# A nanobody at the exposed isoleucine of a thioredoxin-like protein

An isoleucine projecting from a short helix was the most distinctive residue of this site, a hydrophobic knob among largely polar neighbors. It belonged to a thioredoxin-like fold domain-containing protein from Campylobacterota, and the binder was a nanobody. All structures and binding changes described here were predicted by computation, and none was measured.

Target sequence: MQDNVCHEMSAGEVLNASHAEYPLHEALIYGSRLDCAKFSKRLSCAIKHLPIRVRFSFEHDPQKAIEQGITKDPTLVLDGEIFLEGLTQAEAITEAFEKLI

Starting nanobody: QVQLVESGGGLVQAGGSLRLSCAASGYDFDDDAFGWFRQAPGKEREGVAAMTDDGDSPLYADSVKGRFTISRDKGKNTVYLQMDSLKPEDTATYYCAALERRSKGRAKFQWGQGTQVTVSS

Structure prediction before any mutation:
């Protein structure tokens, strides 16, 4: 189990980057720096065993969030669509991504 | 015609508190998102806080999180910004804004005229 360590993701970092065969998804997380950091760790933990790659990016400006119709901290936009809103439990995160594939 | 009127600004010493109010007329809170914005002289306007009508998990700028609280009173059609532990860098004109959420994908932004907050050291 070489890649079981989950962690707080940095901007631009790609989860499961060594698996070039996995499809790449773009995650943009809106929220405060503290909440985004906490959520990115929970998210990476919840999905690290799935056959996907995820590139992480963050937006901390509430003005930009409101302009996109986003008003909950945190909110995950996955591949350009709102995917998860507010504090989401790890099991719910995993389930949501499993429906993706 | 929708109108947003901010009030509650003023001069306060660092460490003090203010409560800003934004009274809305001609507005249906049930479908709207609300935000507070601020602009200091010579700076770009920045978002401070945002919420939906259910009030769950509001967004805050990092610089104010833990010090400011956005809330609303549907019965009075009013949105609030409670500002605690104020610092001189919080000095700005504060604006409330309403963003009508639309199932059609078009957002309509309505702005108030602003209220001045000045925090002295």
């Amino acid at each position: 189990m070489q890649d079981n360590v989950c962690h707080e993701m940095s901007a631009g970092e790609v989860l499961n980057a060594s698996h070039a065969e996995y499809p790449l998804h773009e995650a943009l997380i809106y929220g405060s720096r503290l909440d985004c950091a906490k959520f990115s760790k929970r998210l990476s933990c919840a999905i690290k065993h799935l056959p996907i790659r995820v590139r992480f990016s963050f937006e901390h400006d509430p003005q930009k969030a409101i302009e996109q119709g986003i008003t909950k901290d945190p909110t995950l936009v996955l591949d350009g669509e709102i995917f998860l809103e507010g504090l989401t439990q790890a099991e719910a995160i995993t389930e949501a991504f499993e429906k993706l594939i | 015609q929708v109108q947003l009127v901010e009030s509650g600004g003023g001069l306060v010493q660092a460490g003090g508190s203010l409560r800003l109010s934004c009274a809305a007329s001609g507005y249906d809170f049930d479908d709207d998102a609300f935000g507070w914005f601020r602009q200091a002289p010579g700076k770009e306007r920045e978002g401070v806080a945002a919420m939906t009508d259910d009030g769950d998990s509001p967004l805050y700028a990092d610089s104010v999180k833990g010090r400011f609280t956005i809330s609303r009173d549907k019965g009075k059609n009013t949105v609030y910004l409670q500002m605690d532990s104020l610092k001189p860098e919080d000095t700005a004109t504060y604006y409330c804004a309403a963003l009508e959420r639309r199932s059609k994908g078009r957002a309509k932004f309505q702005w108030g005229q602003g209220t001045q907050v000045t925090v002295s050291s």

Residues are numbered sequentially along each chain, without an antibody numbering scheme. In the starting model, that isoleucine, Ile66, was surrounded by the binder's Phe37 (framework), Ala50 (CDR2), and Leu99 and Phe109 (CDR3). Binder Leu59 lay along the adjoining target loop, from Ile70 to Asp73. Each design was made from the running best and compared with it, and mutations were carried forward only where stated.

## D56G

Asp56 in the binder's CDR2, which formed a salt bridge with target Lys72, was changed to glycine. The mutation was predicted to weaken binding, and the complex could not be modelled reliably. Losing the charge pair, or loosening the loop, may have been responsible.

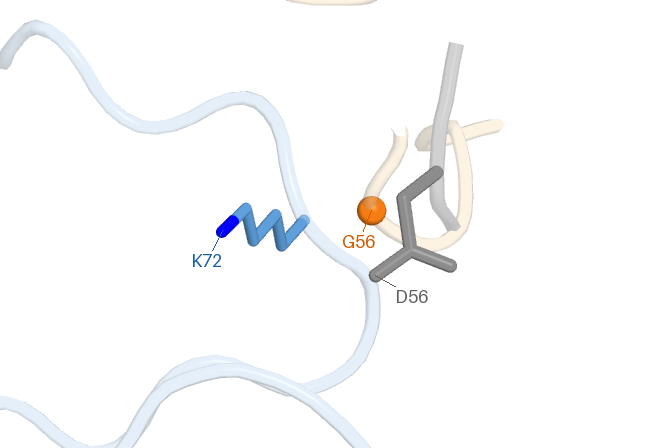
D56G beside target Lys72, with the old side chain in gray, the new in orange and target residues in blue. Dashes in these pictures mark polar contacts in a single prediction; the discussion ignores those that don't recur across predictions.

## F109W

Phe109 in CDR3 rested against target Ile66 and was enlarged to tryptophan. This was computed to be favorable, and the design became the running best.

Trp109 hydrogen-bonded to the Ile66 backbone and lay against target Gly69 and Thr71. The nanobody shifted, bringing its Phe37 and Gly47 to target Glu67, while its Ser57 let go of target Lys72 and Asp73. Indole offers a broad face and an NH donor that phenylalanine lacks, which probably suited this exposed backbone.

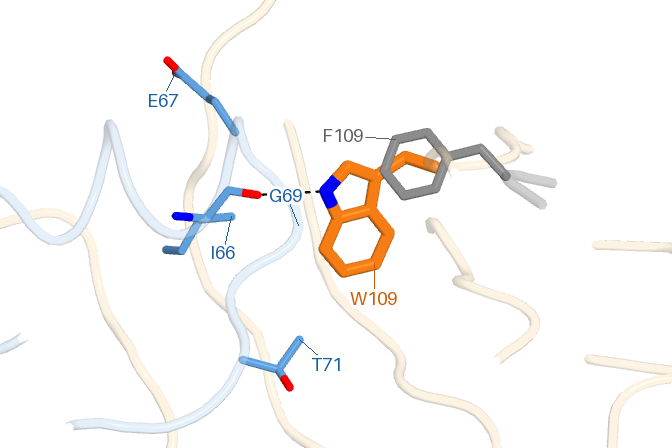
F109W with target Ile66, Glu67, Gly69 and Thr71, the old binder laid onto the new pose.

## L59Y

Tyrosine replaced Leu59 of CDR2, which now touched target Ile66 and Thr71. Binding was predicted to weaken greatly. No dependable arrangement of the two proteins emerged, perhaps because a long, rigid ring could not fit where leucine had.

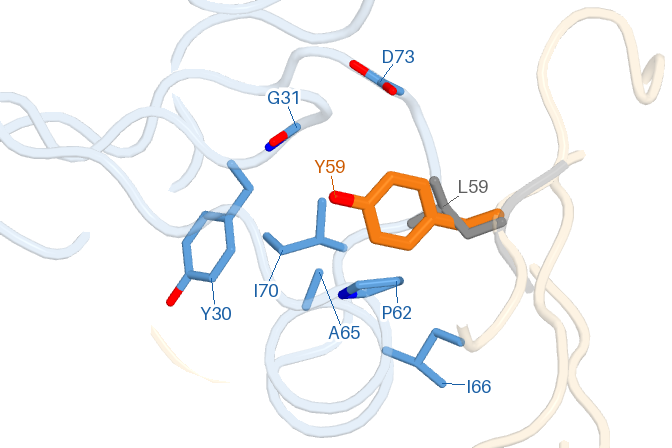
L59Y among target residues including Pro62, Ala65, Ile66 and Ile70.

## A50V+L99H+G105R

This design changed binder Ala50, which contacted target Ile66, Leu99, which covered target Gly69, and Gly105 of CDR3, which grazed target Glu81. The combination was computed to be highly unfavorable and gave no trustworthy complex. Crowding or added polarity could have contributed, but this design alone could not apportion the loss.

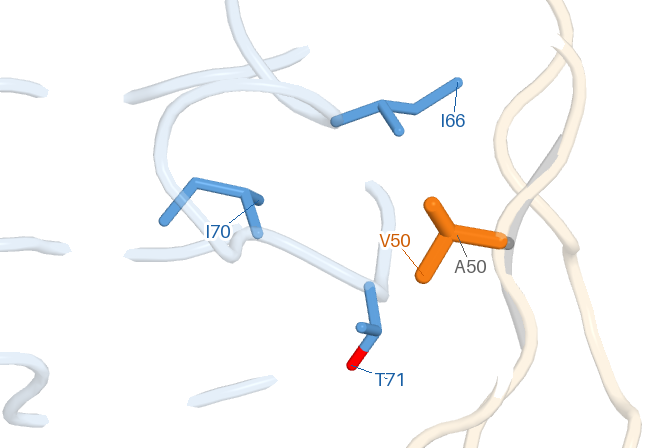
A50V with target Ile66, Ile70 and Thr71, the variant laid onto the earlier pose.

## K104R

Lys104 in CDR3 had no lasting contact with the target and was exchanged for arginine. Predicted binding was essentially unchanged, and lysine was retained. Arginine found no steady partner either, as might be expected for a conservative swap away from the interface.

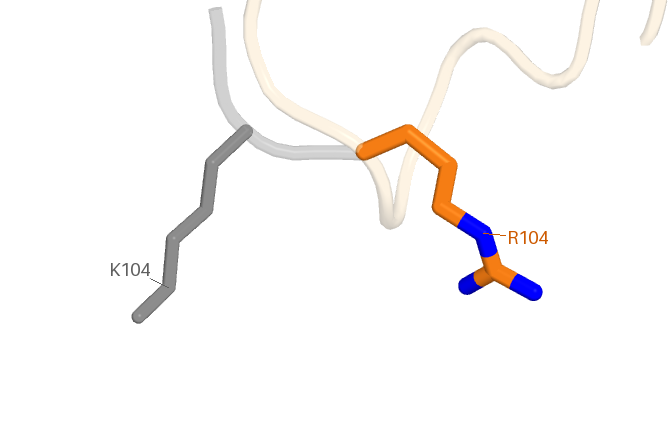
K104R, the old binder laid onto the new pose, with no target residue near enough to draw.

## A50L

Binder Ala50, whose methyl group met target Ile66, was next mutated alone, to leucine. A large weakening of binding was predicted, and the nanobody's placement became uncertain. The space beside Ile66 probably admitted only a small side chain, a reading consistent with the earlier design containing valine.

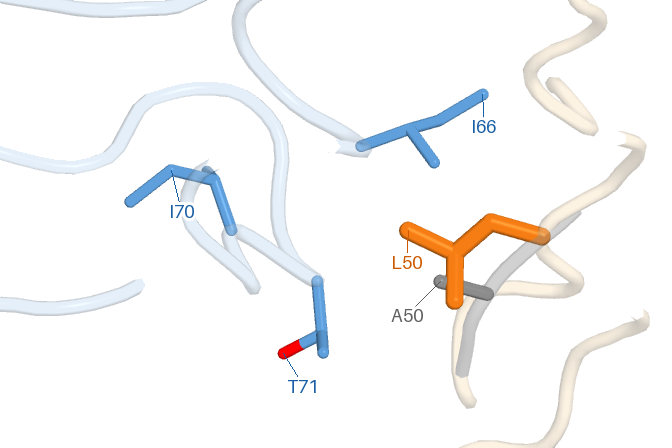
A50L beside target Ile66, Ile70 and Thr71.

## L59T

Threonine took the place of binder Leu59, against target Ile66 and Thr71. This was computed to be very unfavorable, with no reliable model of the new contacts. Since both a larger and a smaller hydroxyl-bearing residue had fared poorly, leucine's shape and nonpolar surface seemed to matter.

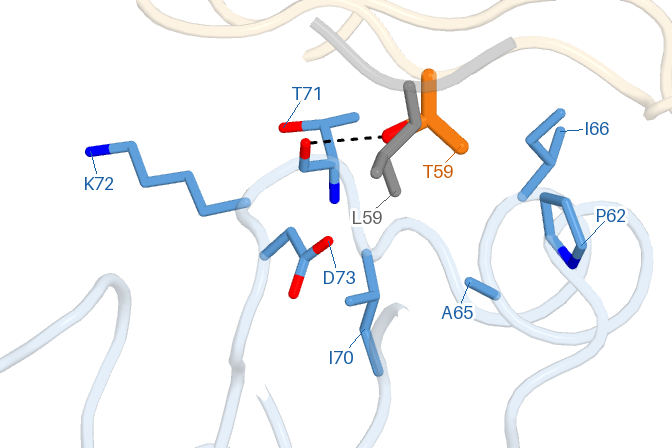
L59T with target Pro62, Ala65, Ile66 and Ile70 through Asp73.

## M51Q+L59D+R106T

In CDR2, Met51 only brushed target Thr71, while Leu59 contacted both it and Ile66. In CDR3, Arg106 hydrogen-bonded to the backbone of target Gly80. Mutating all three was predicted to weaken binding sharply and left the complex ill defined. A carboxylate beside Ile66 was a plausible cause, although its effect was not isolated.

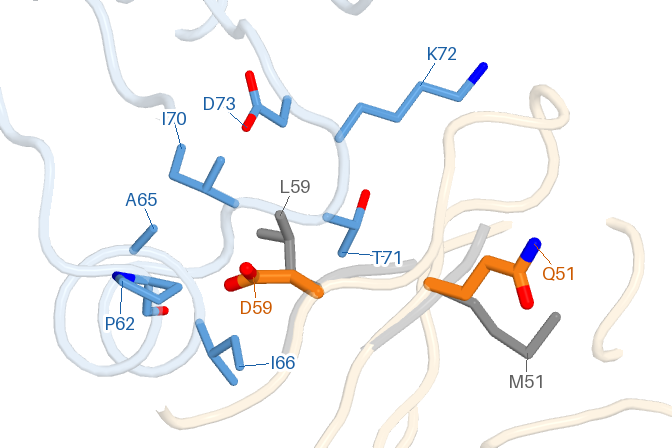
L59D and M51Q near target Ile66 and Thr71, the variant laid onto the earlier pose.

## R101K

Arg101 in CDR3, which hydrogen-bonded to target Thr71 and formed a salt bridge with target Glu85, became lysine. The exchange was computed to be unfavorable. Lysine kept the charge but sustained neither contact, suggesting that the reach and multiple donors of the guanidinium group mattered.

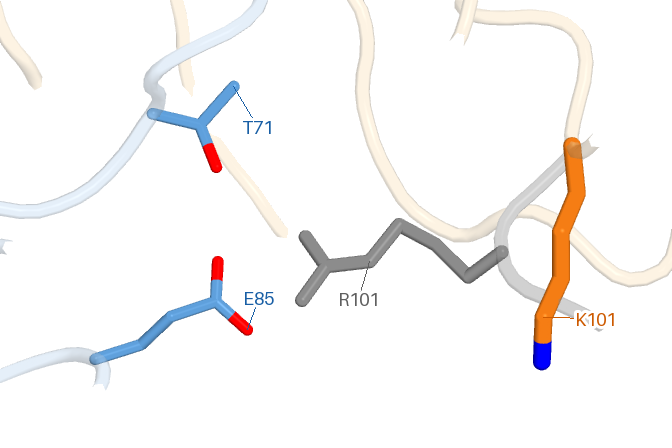
R101K with target Thr71 and Glu85.

## L59I+L99I+W109R

Three hydrophobic binder residues changed together. Leu59 had touched target Ile66 and Thr71, Leu99 had covered Gly69, and Trp109 had bonded to the Ile66 backbone while contacting Gly69 and Thr71. Predicted binding weakened severely, and no credible complex was found. Reshaping so much nonpolar surface probably spoiled the fit, but no single mutation could be blamed.

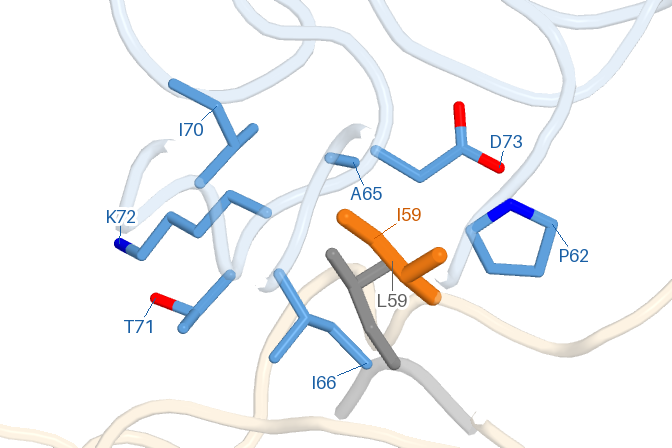
L59I among target residues including Ile66, Ile70 and Thr71.

## D54Y

Asp54 in CDR2, another salt-bridge partner of target Lys72, was replaced by tyrosine. The mutation was computed to be strongly unfavorable, and the binding geometry was unresolved. Together with D56G, this suggested that Lys72 favored acidic neighbors, though the ring's bulk may also have counted.

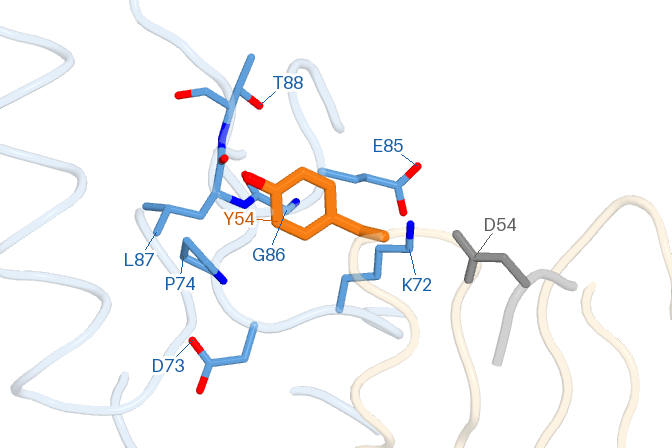
D54Y near target Lys72, Asp73, Pro74 and Glu85, the variant laid onto the earlier pose.

## L99H

Binder Leu99, lying over target Gly69, was now changed to histidine on its own. This was predicted to weaken binding greatly, leaving no well-defined complex. Glycine leaves its backbone open to close packing, and leucine probably covered it better than a polar ring could.

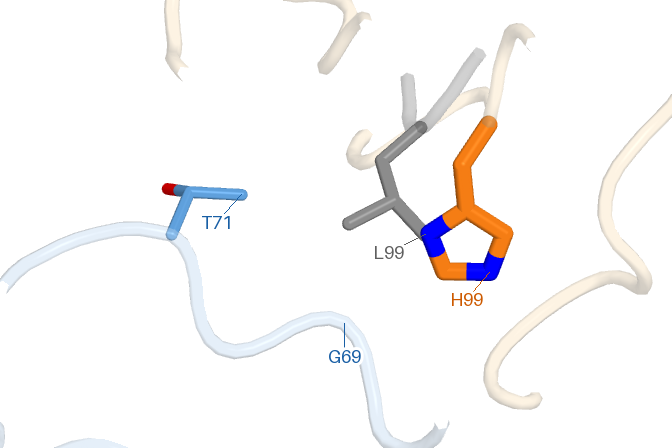
L99H with target Gly69 and Thr71.

## D31V+A33G+G55D

Of these binder positions, only Ala33 in CDR1 touched the target, at Thr71. Asp31 in CDR1 and Gly55 in CDR2 had no persistent partners. Together the mutations were predicted to strengthen binding, and all three entered the running best.

None of the new residues made a steady target contact, so the contacts did not explain the gain. An indirect effect on loop shape or charge was possible, with no way to credit one mutation.

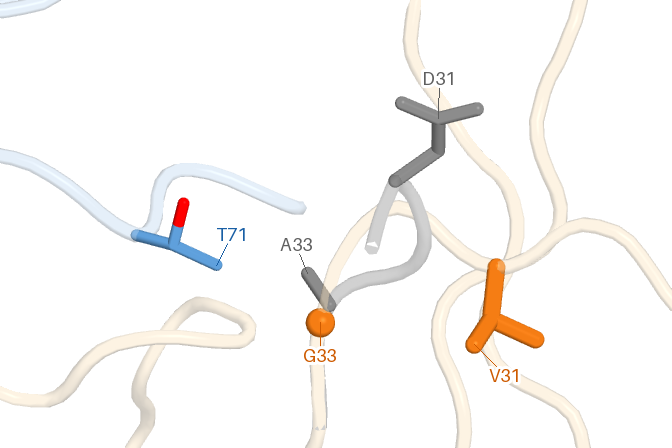
A33G and D31V with target Thr71.

## G105F

Phenylalanine replaced Gly105 of CDR3, which skimmed target Gly80 and Glu81. The result was computed to be unfavorable.

The ring reached target Leu84 and Ala92, but the nanobody moved. Its Phe37 left target Ile66 and Glu67 for Gly69, and although its Gly47 made a backbone-to-backbone hydrogen bond with Glu67, its Glu46 came close to that like-charged residue. Contact at the edge apparently came at the expense of the center.

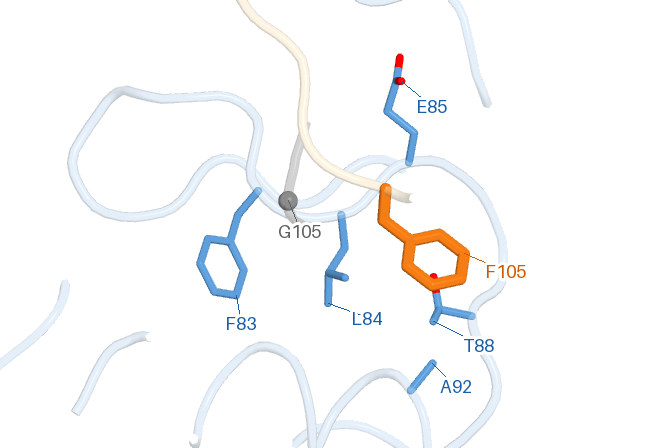
G105F with target Phe83, Leu84, Glu85, Thr88 and Ala92, the old binder laid onto the new pose.

## R106N

Arg106 of CDR3, by now resting against target Gln68, was shortened to asparagine. The mutation was computed to be about neutral and was not kept. Asn106 touched target Glu81 instead, so one modest contact may simply have replaced another.

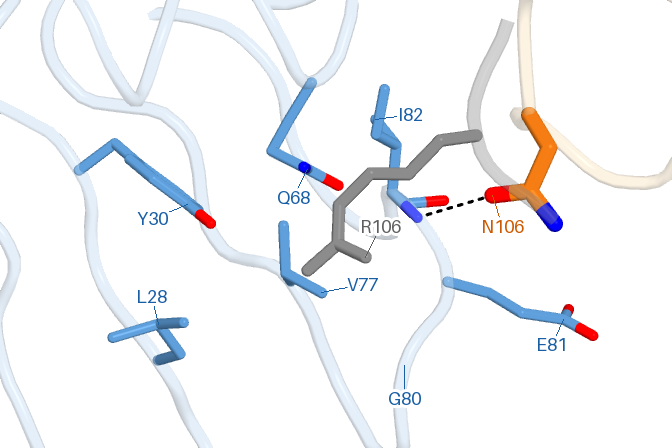
R106N among target residues including Gln68, Gly80, Glu81 and Ile82.

## W109T

Binder Trp109, hydrogen-bonded to the backbone of target Ile66 and lying against Gly69, was reduced to threonine. Binding was predicted to weaken drastically. Thr109 held no lasting contact, presumably because it was too short to reach the backbone that the indole had engaged.

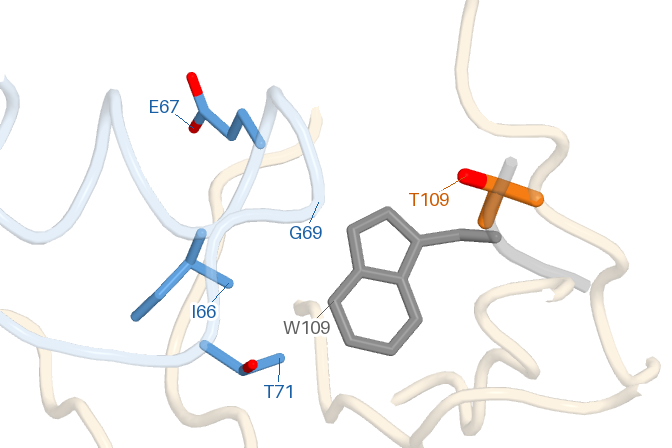
W109T with target Ile66, Glu67, Gly69 and Thr71.

## G105V

Binder Gly105, in glancing contact with target Gly80 and Glu81, was mutated to valine. This was predicted to weaken binding. Valine made no steady contact, and its branched side chain may have restricted a loop conformation available to glycine.

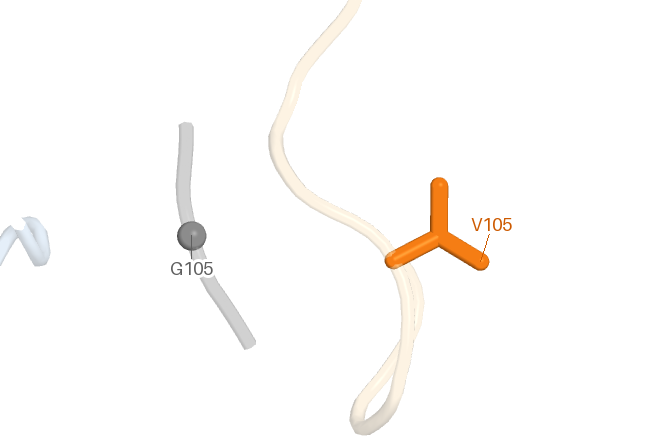
G105V, the old binder laid onto the new pose, with no target residue within drawing range.

## T52N

Thr52 in CDR2 touched target Thr71 and Lys72 and was changed to asparagine. The mutation was computed to be favorable and joined the running best. Asn52 kept only the Lys72 contact, so the contacts offered no clear explanation. An amide may have suited the lysine's polar surroundings or the CDR2 turn.

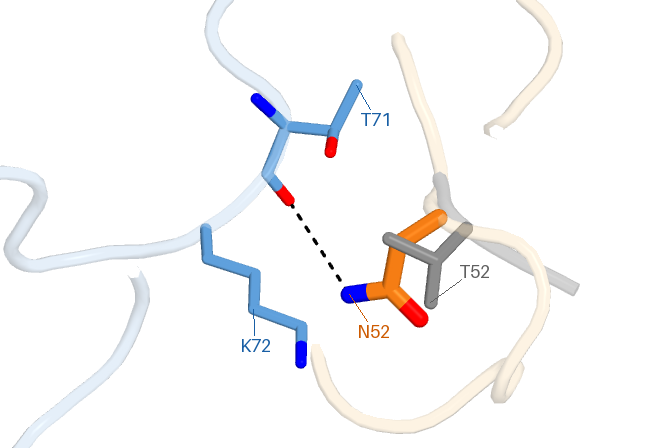
T52N with target Thr71 and Lys72.

## G105Y

Tyrosine was placed at binder Gly105, which now lightly touched target Glu81 and Ile82. A large loss of binding strength was predicted. Tyr105 reached target Ala96, evidently without enough benefit. As with phenylalanine and valine, the loop may have depended on glycine's small size or backbone freedom.

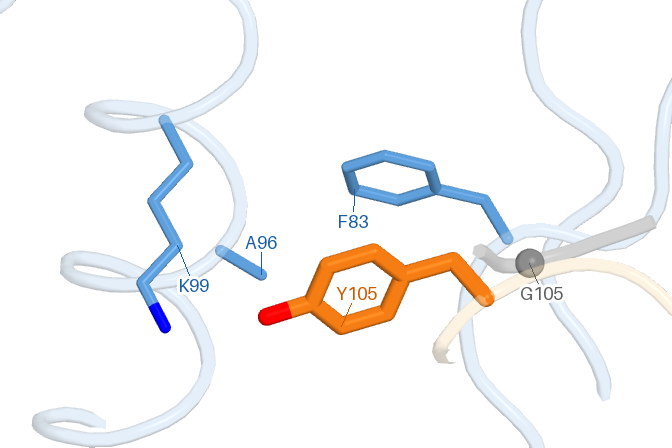
G105Y with target Phe83, Ala96 and Lys99, the old binder laid onto the new pose.

## The resulting nanobody

The best design overall was D31V+A33G+T52N+G55D+F109W. It was predicted to bind far more strongly than the starting nanobody, and its interface was modelled with confidence.

Final sequence: QVQLVESGGGLVQAGGSLRLSCAASGYDFDVDGFGWFRQAPGKEREGVAAMNDDDDSPLYADSVKGRFTISRDKGKNTVYLQMDSLKPEDTATYYCAALERRSKGRAKWQWGQGTQVTVSS

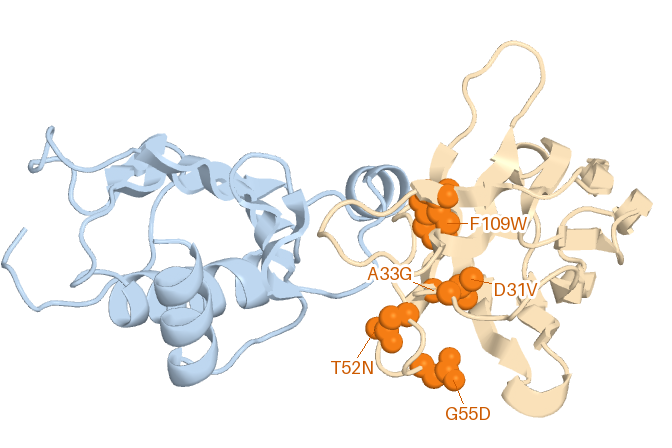
The whole final complex, with the target pale blue, the binder pale orange and side chains that differ from the start as orange spheres.

## What this target wants from a binder

The predictions favored a closely fitted nonpolar surface around target Ile66 and Gly69. On the binder, this meant a small alanine at position 50, leucines at 59 and 99, and tryptophan at 109, which combined packing with a hydrogen bond to the target backbone. Framework Phe37 and Gly47 completed the grip on the helix, although neither was varied.

Around target Lys72, the favored binder residues were polar or acidic: Asn52, Asp54 and, at least in the starting design, Asp56. Arginine was preferred to lysine at binder position 101, while positions 104 and 106 tolerated the single mutations tried. D31V+A33G+G55D was supported only as a set.

The predictions argued against adding bulk at binder position 50, replacing either leucine, shrinking Trp109, removing the acids that paired with target Lys72, or giving Gly105 a side chain. New contacts at the rim did not in themselves improve predicted binding.